# Mutating an antibody against a Pseudomonas universal stress protein

The target is a universal stress protein from *Pseudomonas aeruginosa*, possibly just one domain of it, and the binder is an antibody Fv.

Target: MIRHLLVAHDLTPEADVALARAAQLARQHDARVSLLHVYDPGLSASAVKTVSAMLQLKRKEAGLDEDSAIHLFVARREIWRGFAQ

Starting Fv: VH: DVQLQESGPSLVKPSQTLSLTCSVTGDSITSDAWSWIRKFPGNRLEYMGYVDYDGSAYYNPSLKSRISITRDTSKNQYYLDLNSVTTEDTATYYCANDDGPYWGQGTLVTVSA VL: DIVLTQSPATLSVTPGNSVSLSCRASQSVIAFLHWYQQKSHESPRLLIKYATMRESGIPSRFSGSGSGTDFTLSINSVETEDFGMYFCQQRQSTPYTFGGGTKLEIK

A model of the two together, with the target as the first chain:
Amino acid sequence: MIRHLLVAHDLTPEADVALARAAQLARQHDARVSLLHVYDPGLSASAVKTVSAMLQLKRKEAGLDEDSAIHLFVARREIWRGFAQ
Amino acid sequence: DVQLQESGPSLVKPSQTLSLTCSVTGDSITSDAWSWIRKFPGNRLEYMGYVDYDGSAYYNPSLKSRISITRDTSKNQYYLDLNSVTTEDTATYYCANDDGPYWGQGTLVTVSA
Amino acid sequence: DIVLTQSPATLSVTPGNSVSLSCRASQSVIAFLHWYQQKSHESPRLLIKYATMRESGIPSRFSGSGSGTDFTLSINSVETEDFGMYFCQQRQSTPYTFGGGTKLEIK
Repeated sequence: MIRHLLVAHDLTPEADVALARAAQLARQHDARVSLLHVYDPGLSASAVKTVSAMLQLKRKEAGLDEDSAIHLFVARREIWRGFAQ
Repeated sequence: DVQLQESGPSLVKPSQTLSLTCSVTGDSITSDAWSWIRKFPGNRLEYMGYVDYDGSAYYNPSLKSRISITRDTSKNQYYLDLNSVTTEDTATYYCANDDGPYWGQGTLVTVSA
Repeated sequence: DIVLTQSPATLSVTPGNSVSLSCRASQSVIAFLHWYQQKSHESPRLLIKYATMRESGIPSRFSGSGSGTDFTLSINSVETEDFGMYFCQQRQSTPYTFGGGTKLEIK
């Protein structure tokens, strides 16, 4: 029994296809969908906001609503920033 | 209606510090991340770094410890300091919001004895 | 550092014809590729962000495609104001890097 579908989305056309398929399966099983994206630690907070907005658009285009979660993770490596160094 | 304007010297001697100012109008510099980019003779572009919402900065490792990007929120300005310059640092310097689309007009800085 | 190779270095075209500009990355940048136009004595102008997203105010004759390592900027029915330099930039990992550019010129 499928309850929750997790889709890794890297903003590519291939990921759009996977998201569309997951959305279709979620409707068939009354399951939730969550989007996952991992970003470079060097991205500015402004760039991260842009990526988040793009993923929200992809979610909307797949016919998913706000109940579908979007999770952004920073890549696990040392971040070089003025405050951290 | 966001506008950026570079200012500073157009000629700097080798071993000195290149210091530039970007004046931002139409938005507060605490609302975005702000970067410096330079274009060398021969059309090569180099991303130099940014200062983020909170005043923290990122620097291109190719500039190592020569670069500093800082800001003054009361003046709505941010700054580039590039230490120990050589003739290889001759370029047109641009300020920009980090994720685009706003760019300054650019300022040519020549490093020459 | 991720190297971006743009080809051709120069592209001559008669206005009204369509062209494609190539940008190839030395490793995957996923979709984190931007396209800029720069005309003589002007600042770079952001055309396309994240491989396919046309920036507000950019004419619809500009479009971007590709993912991973191979990217294309397409200009349908080139207009006289389109001549100049075109640069790609990857923003997948720091340091961000630019391609060497393609010069679009009148044939």

H: and L: mark heavy- and light-chain residues, and unprefixed residues belong to the target. Numbering is sequential along each chain, not an antibody scheme.

The starting site includes the Asp10–Thr12 loop, His37 on a strand, the Asp40–Ser44 loop and a helix running through Ala45–Met54. All structures and binding effects here come from evaluating computer models, not from measurement. Each mutant is compared with the parent, the best design so far.

## H:Ala33→Phe

What does phenylalanine do at this CDR-H1 position? Predicted affinity decreases sharply. Alanine only grazes Ser44 and Ser46, and the mutant has no reliable pose. There is probably too little room for a ring.

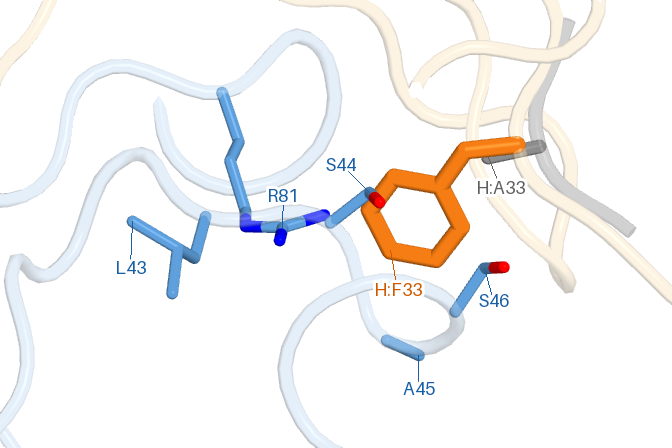
H:Ala33→Phe laid onto the parent's pose near Ser44 and Ser46, with the old side chain gray, the new one orange and target residues blue. In every panel, a dashed line is a polar contact in that particular model; the text goes by what most predictions agree on, which may be fewer bonds.

## L:Tyr50→Asn

How does asparagine compare with tyrosine in CDR-L2? Predicted binding is stronger, and this mutant becomes the parent. Tyrosine rests against Thr50 and Met54, which asparagine hardly reaches, but the pose shifts. H:Ala57 gains a backbone hydrogen bond to Arg81 and contact with Gly82, while H:Tyr58 meets Ile79. H:Tyr53 leaves Ser46 and Lys49, and L:Ile30 leaves Asp10. The benefit may come from the new pose more than from asparagine itself.

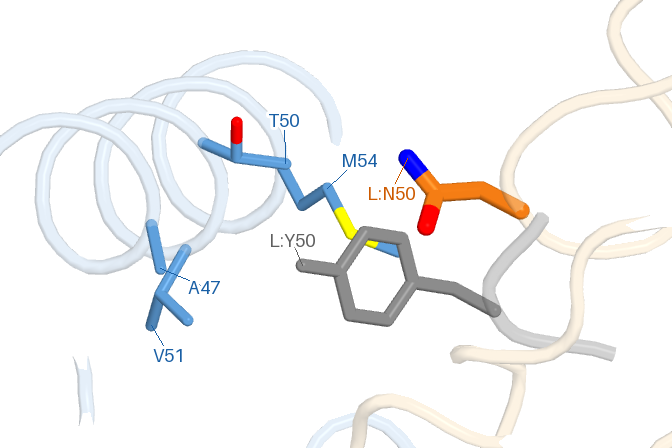
L:Tyr50→Asn beside Thr50 and Met54.

## H:Ser56→Val

What happens when this CDR-H2 serine becomes valine? The predicted effect is strongly negative. Serine hydrogen-bonds to Arg81, whereas the mutant cannot be placed with confidence. Valine lacks the hydroxyl and adds branched bulk, either of which could be responsible.

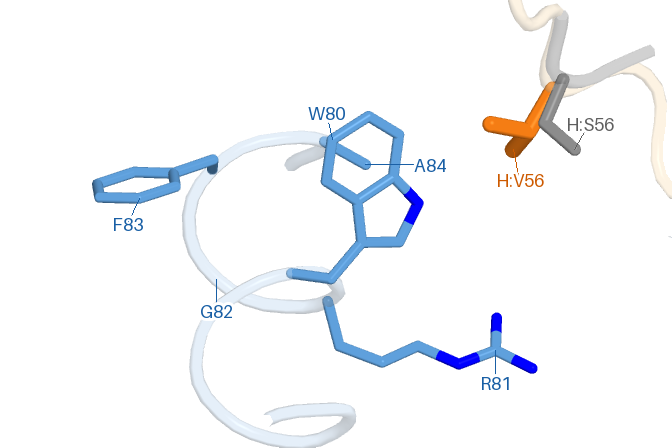
H:Ser56→Val near Trp80, Arg81 and Gly82.

## L:Ile30→Ala

What comes of shortening this CDR-L1 side chain to alanine? Predicted affinity increases, so the mutation is carried forward with L:Asn50. Isoleucine lies against Leu11, while alanine sits against Asp10. Elsewhere, L:Asn50 settles onto Met54 and H:Ala57 loses its packing with Gly82. A lone methyl group may let CDR-L1 fit the target loop more comfortably.

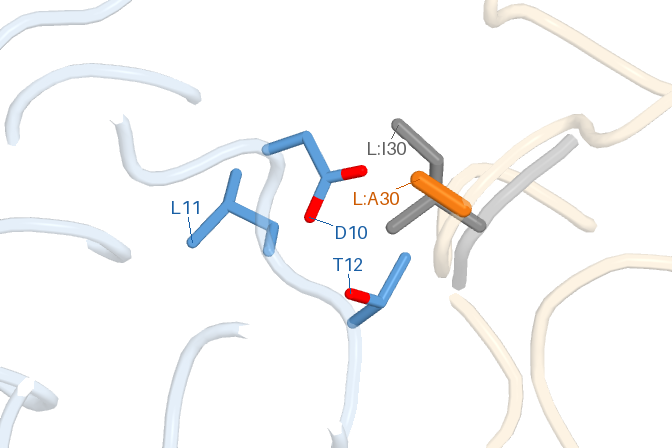
L:Ile30→Ala beside Asp10, Leu11 and Thr12.

## L:Ala30→Val

And with valine at the same position? Predicted binding is much weaker. Both residues contact Asp10, so the contacts alone do not explain the loss. Valine, like isoleucine, branches close to the backbone and may fit awkwardly here.

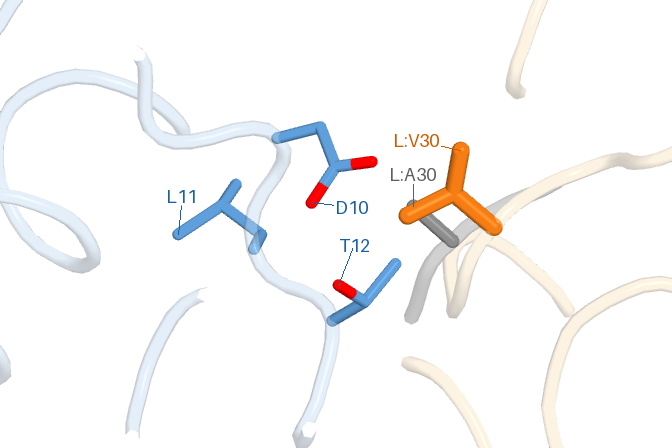
L:Ala30→Val beside Asp10, Leu11 and Thr12.

## L:Tyr96→Arg

How does arginine fare in place of this CDR-L3 tyrosine? It is expected to hurt badly. In the parent, tyrosine only brushes Gly42, Leu43 and Ser44, yet the mutant yields no dependable pose. A flexible, charged side chain may be a poor match for these uncharged residues, or the ring may help shape the antibody's binding surface.

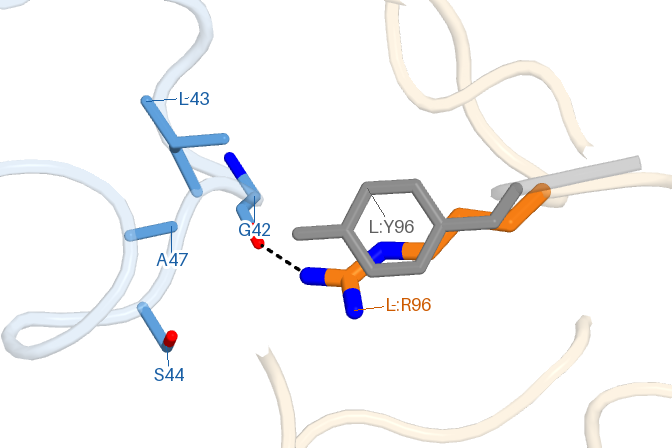
L:Tyr96→Arg near Gly42, Leu43 and Ser44.

## H:Ala33→Tyr

What about tyrosine at H:33? Predicted affinity decreases steeply. Alanine's light touch on Ser44 and Ser46 again gives way to an uncertain pose. The ring fares poorly with or without a hydroxyl, which points to size as the problem.

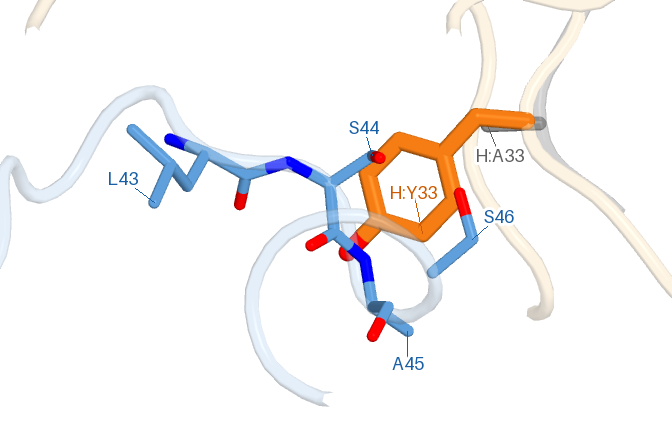
H:Ala33→Tyr laid onto the parent's pose near Ser44 and Ser46.

## H:Tyr59→Phe

What follows from removing this CDR-H2 hydroxyl? Predicted binding is about the same, and the parent stays. Tyrosine makes a backbone-to-backbone hydrogen bond with Trp80 and lies against Arg81 and Gly82. Phenylalanine keeps all of this and also packs against Trp80, so the hydroxyl seems dispensable.

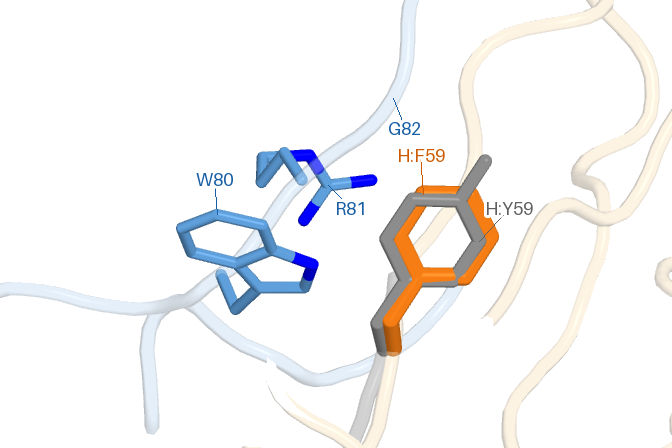
H:Tyr59→Phe beside Trp80, Arg81 and Gly82.

## H:Tyr59→His

How does histidine's ring compare? The predicted effect is negative. The bond to Trp80 and the packing against Arg81 and Gly82 disappear, with no lasting contact in their place. A smaller, more polar ring may fail to hold the two backbones together.

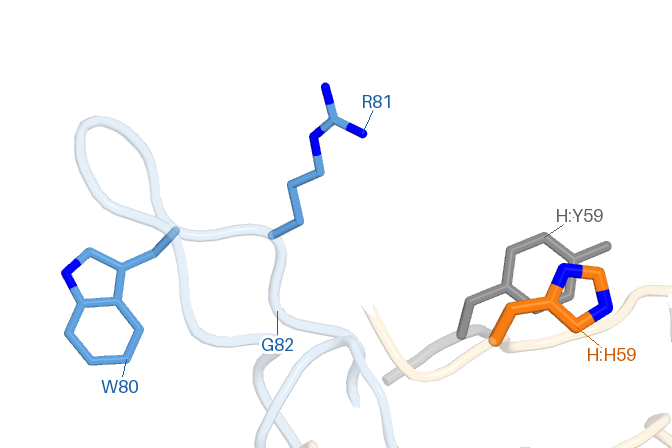
H:Tyr59→His near Trp80, Arg81 and Gly82.

## L:Ala31→Leu

What does leucine do at this CDR-L1 position? Predicted affinity is essentially unchanged, and the mutation is not kept. Alanine skims Leu11, while leucine reaches Met54, and H:Ala57 regains contact with Gly82. Leucine suits methionine chemically, but the added contacts bring no clear benefit.

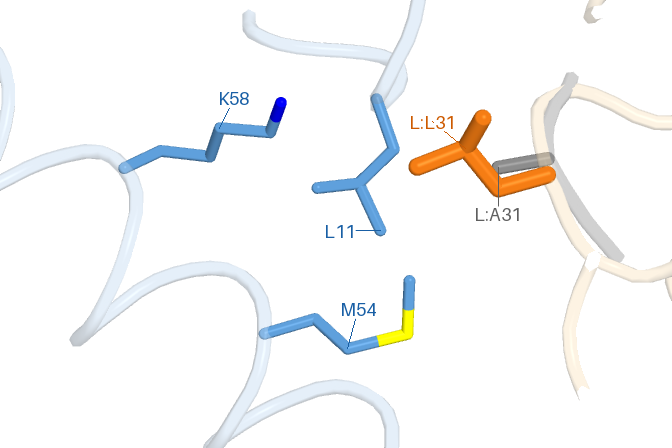
L:Ala31→Leu near Leu11, Met54 and Lys58.

## H:Asp52→Glu

What if this CDR-H2 acid is one carbon longer? Predicted binding is weaker. Both side chains lie against Ser44 and hydrogen-bond to the backbone of Ala45, so the contacts do not account for the difference. Glutamate may pay more in strain or lost flexibility to make the same bond at the start of the helix.

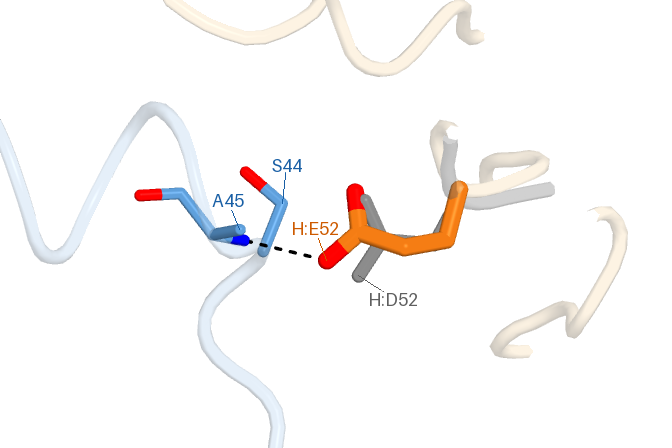
H:Asp52→Glu beside Ser44 and Ala45.

## L:Ala30→Lys

How does lysine fare at L:30? The mutation is expected to hurt greatly. Alanine's neighbor Asp10 could in principle offer a salt bridge, but no trustworthy pose emerges. Together with isoleucine and valine, this suggests that small size matters more here than opposite charge.

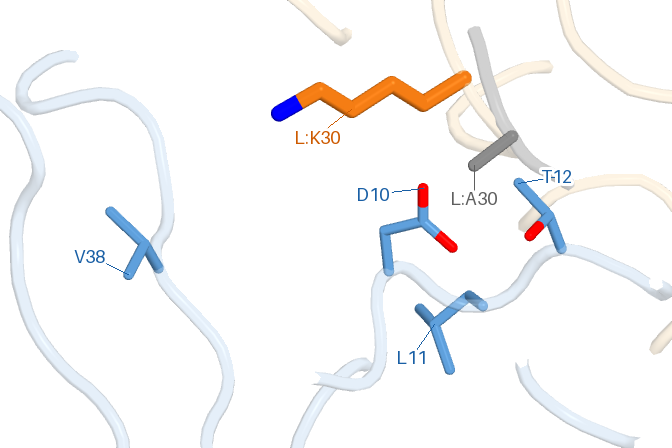
L:Ala30→Lys near Asp10, Leu11, Thr12 and Val38.

## H:Tyr59→Asp

What does an acid do at H:59? Predicted affinity decreases. Despite the nearby positive charge of Arg81, aspartate keeps none of tyrosine's contacts with Trp80–Gly82 and makes no stable ones of its own. Like histidine, it may be too polar for this patch.

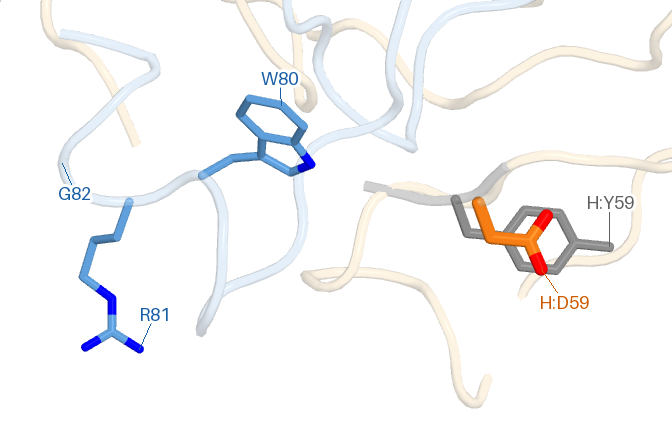
H:Tyr59→Asp near Trp80, Arg81 and Gly82.

## H:Tyr59→Ile

And isoleucine at H:59? The predicted effect is roughly neutral, leaving the parent in place. The backbone bond with Trp80 survives, and the side chain packs against Trp80 instead of Arg81 and Gly82. A sizable hydrophobic group appears sufficient, aromatic or not.

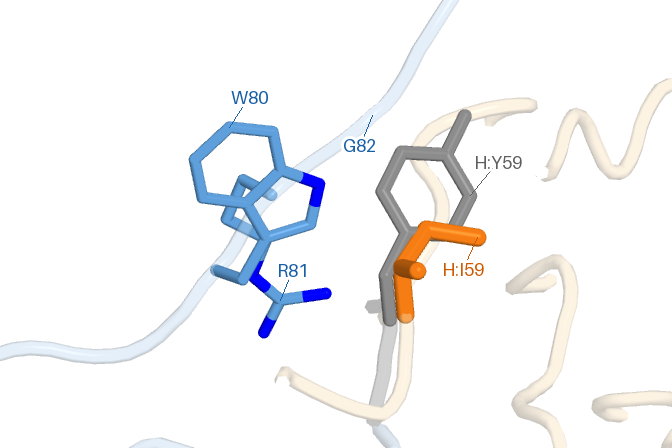
H:Tyr59→Ile beside Trp80, Arg81 and Gly82.

## L:Asn50→Tyr

What happens if tyrosine returns to L:50, now alongside L:Ala30? Predicted binding is stronger, and the mutation is kept. Asparagine contacts only Met54, while tyrosine covers both Thr50 and Met54, a plausible advantage for a broad ring on a helix face. The opposite swap was favored earlier, so the preference seems to depend on the pose or on the residue at L:30.

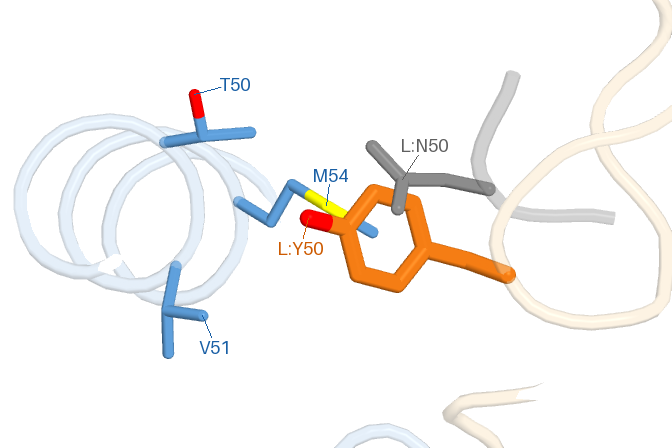
L:Asn50→Tyr beside Thr50, Val51 and Met54.

## The best design and what the target wants

The best design is this last mutant: VH: DVQLQESGPSLVKPSQTLSLTCSVTGDSITSDAWSWIRKFPGNRLEYMGYVDYDGSAYYNPSLKSRISITRDTSKNQYYLDLNSVTTEDTATYYCANDDGPYWGQGTLVTVSA VL: DIVLTQSPATLSVTPGNSVSLSCRASQSVAAFLHWYQQKSHESPRLLIKYATMRESGIPSRFSGSGSGTDFTLSINSVETEDFGMYFCQQRQSTPYTFGGGTKLEIK

It differs from the start only by L:Ile30→Ala, yet its predicted binding is much stronger, and its interface is modelled with confidence.

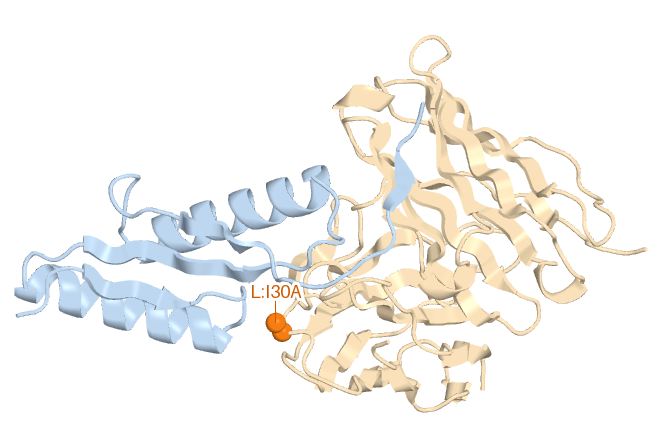
The final complex, with the target pale blue, the binder pale orange and the side chain changed from the start as orange spheres.

Around Gly42–Ser46, the predictions favor precisely placed hydrogen bonds. H:Tyr50 bonds to the Gly42–Ser44 backbone, H:Asp98 to Ser44, H:Asp32 to Ser46 and H:Asp52 to the Ala45 backbone. Nearby, H:Asp99 bonds to Thr50, and L:Thr94 to Asp40 and Arg77. Of these binder positions, only H:52 was varied, and it prefers the shorter acid.

On the light-chain side, the models favor a small residue at L:30 against Asp10, with tyrosine at L:50 over Thr50 and Met54. The untested L:Phe32 adds a ring against Leu11, His37 and Val51, and L:31 accepts alanine or leucine. Along Trp80–Gly82, they favor serine at H:56 for Arg81 and a large, mostly hydrophobic side chain at H:59.

The predictions argue against aromatic rings at H:33, larger side chains at L:30, valine at H:56, glutamate at H:52, histidine or aspartate at H:59, and arginine at L:96.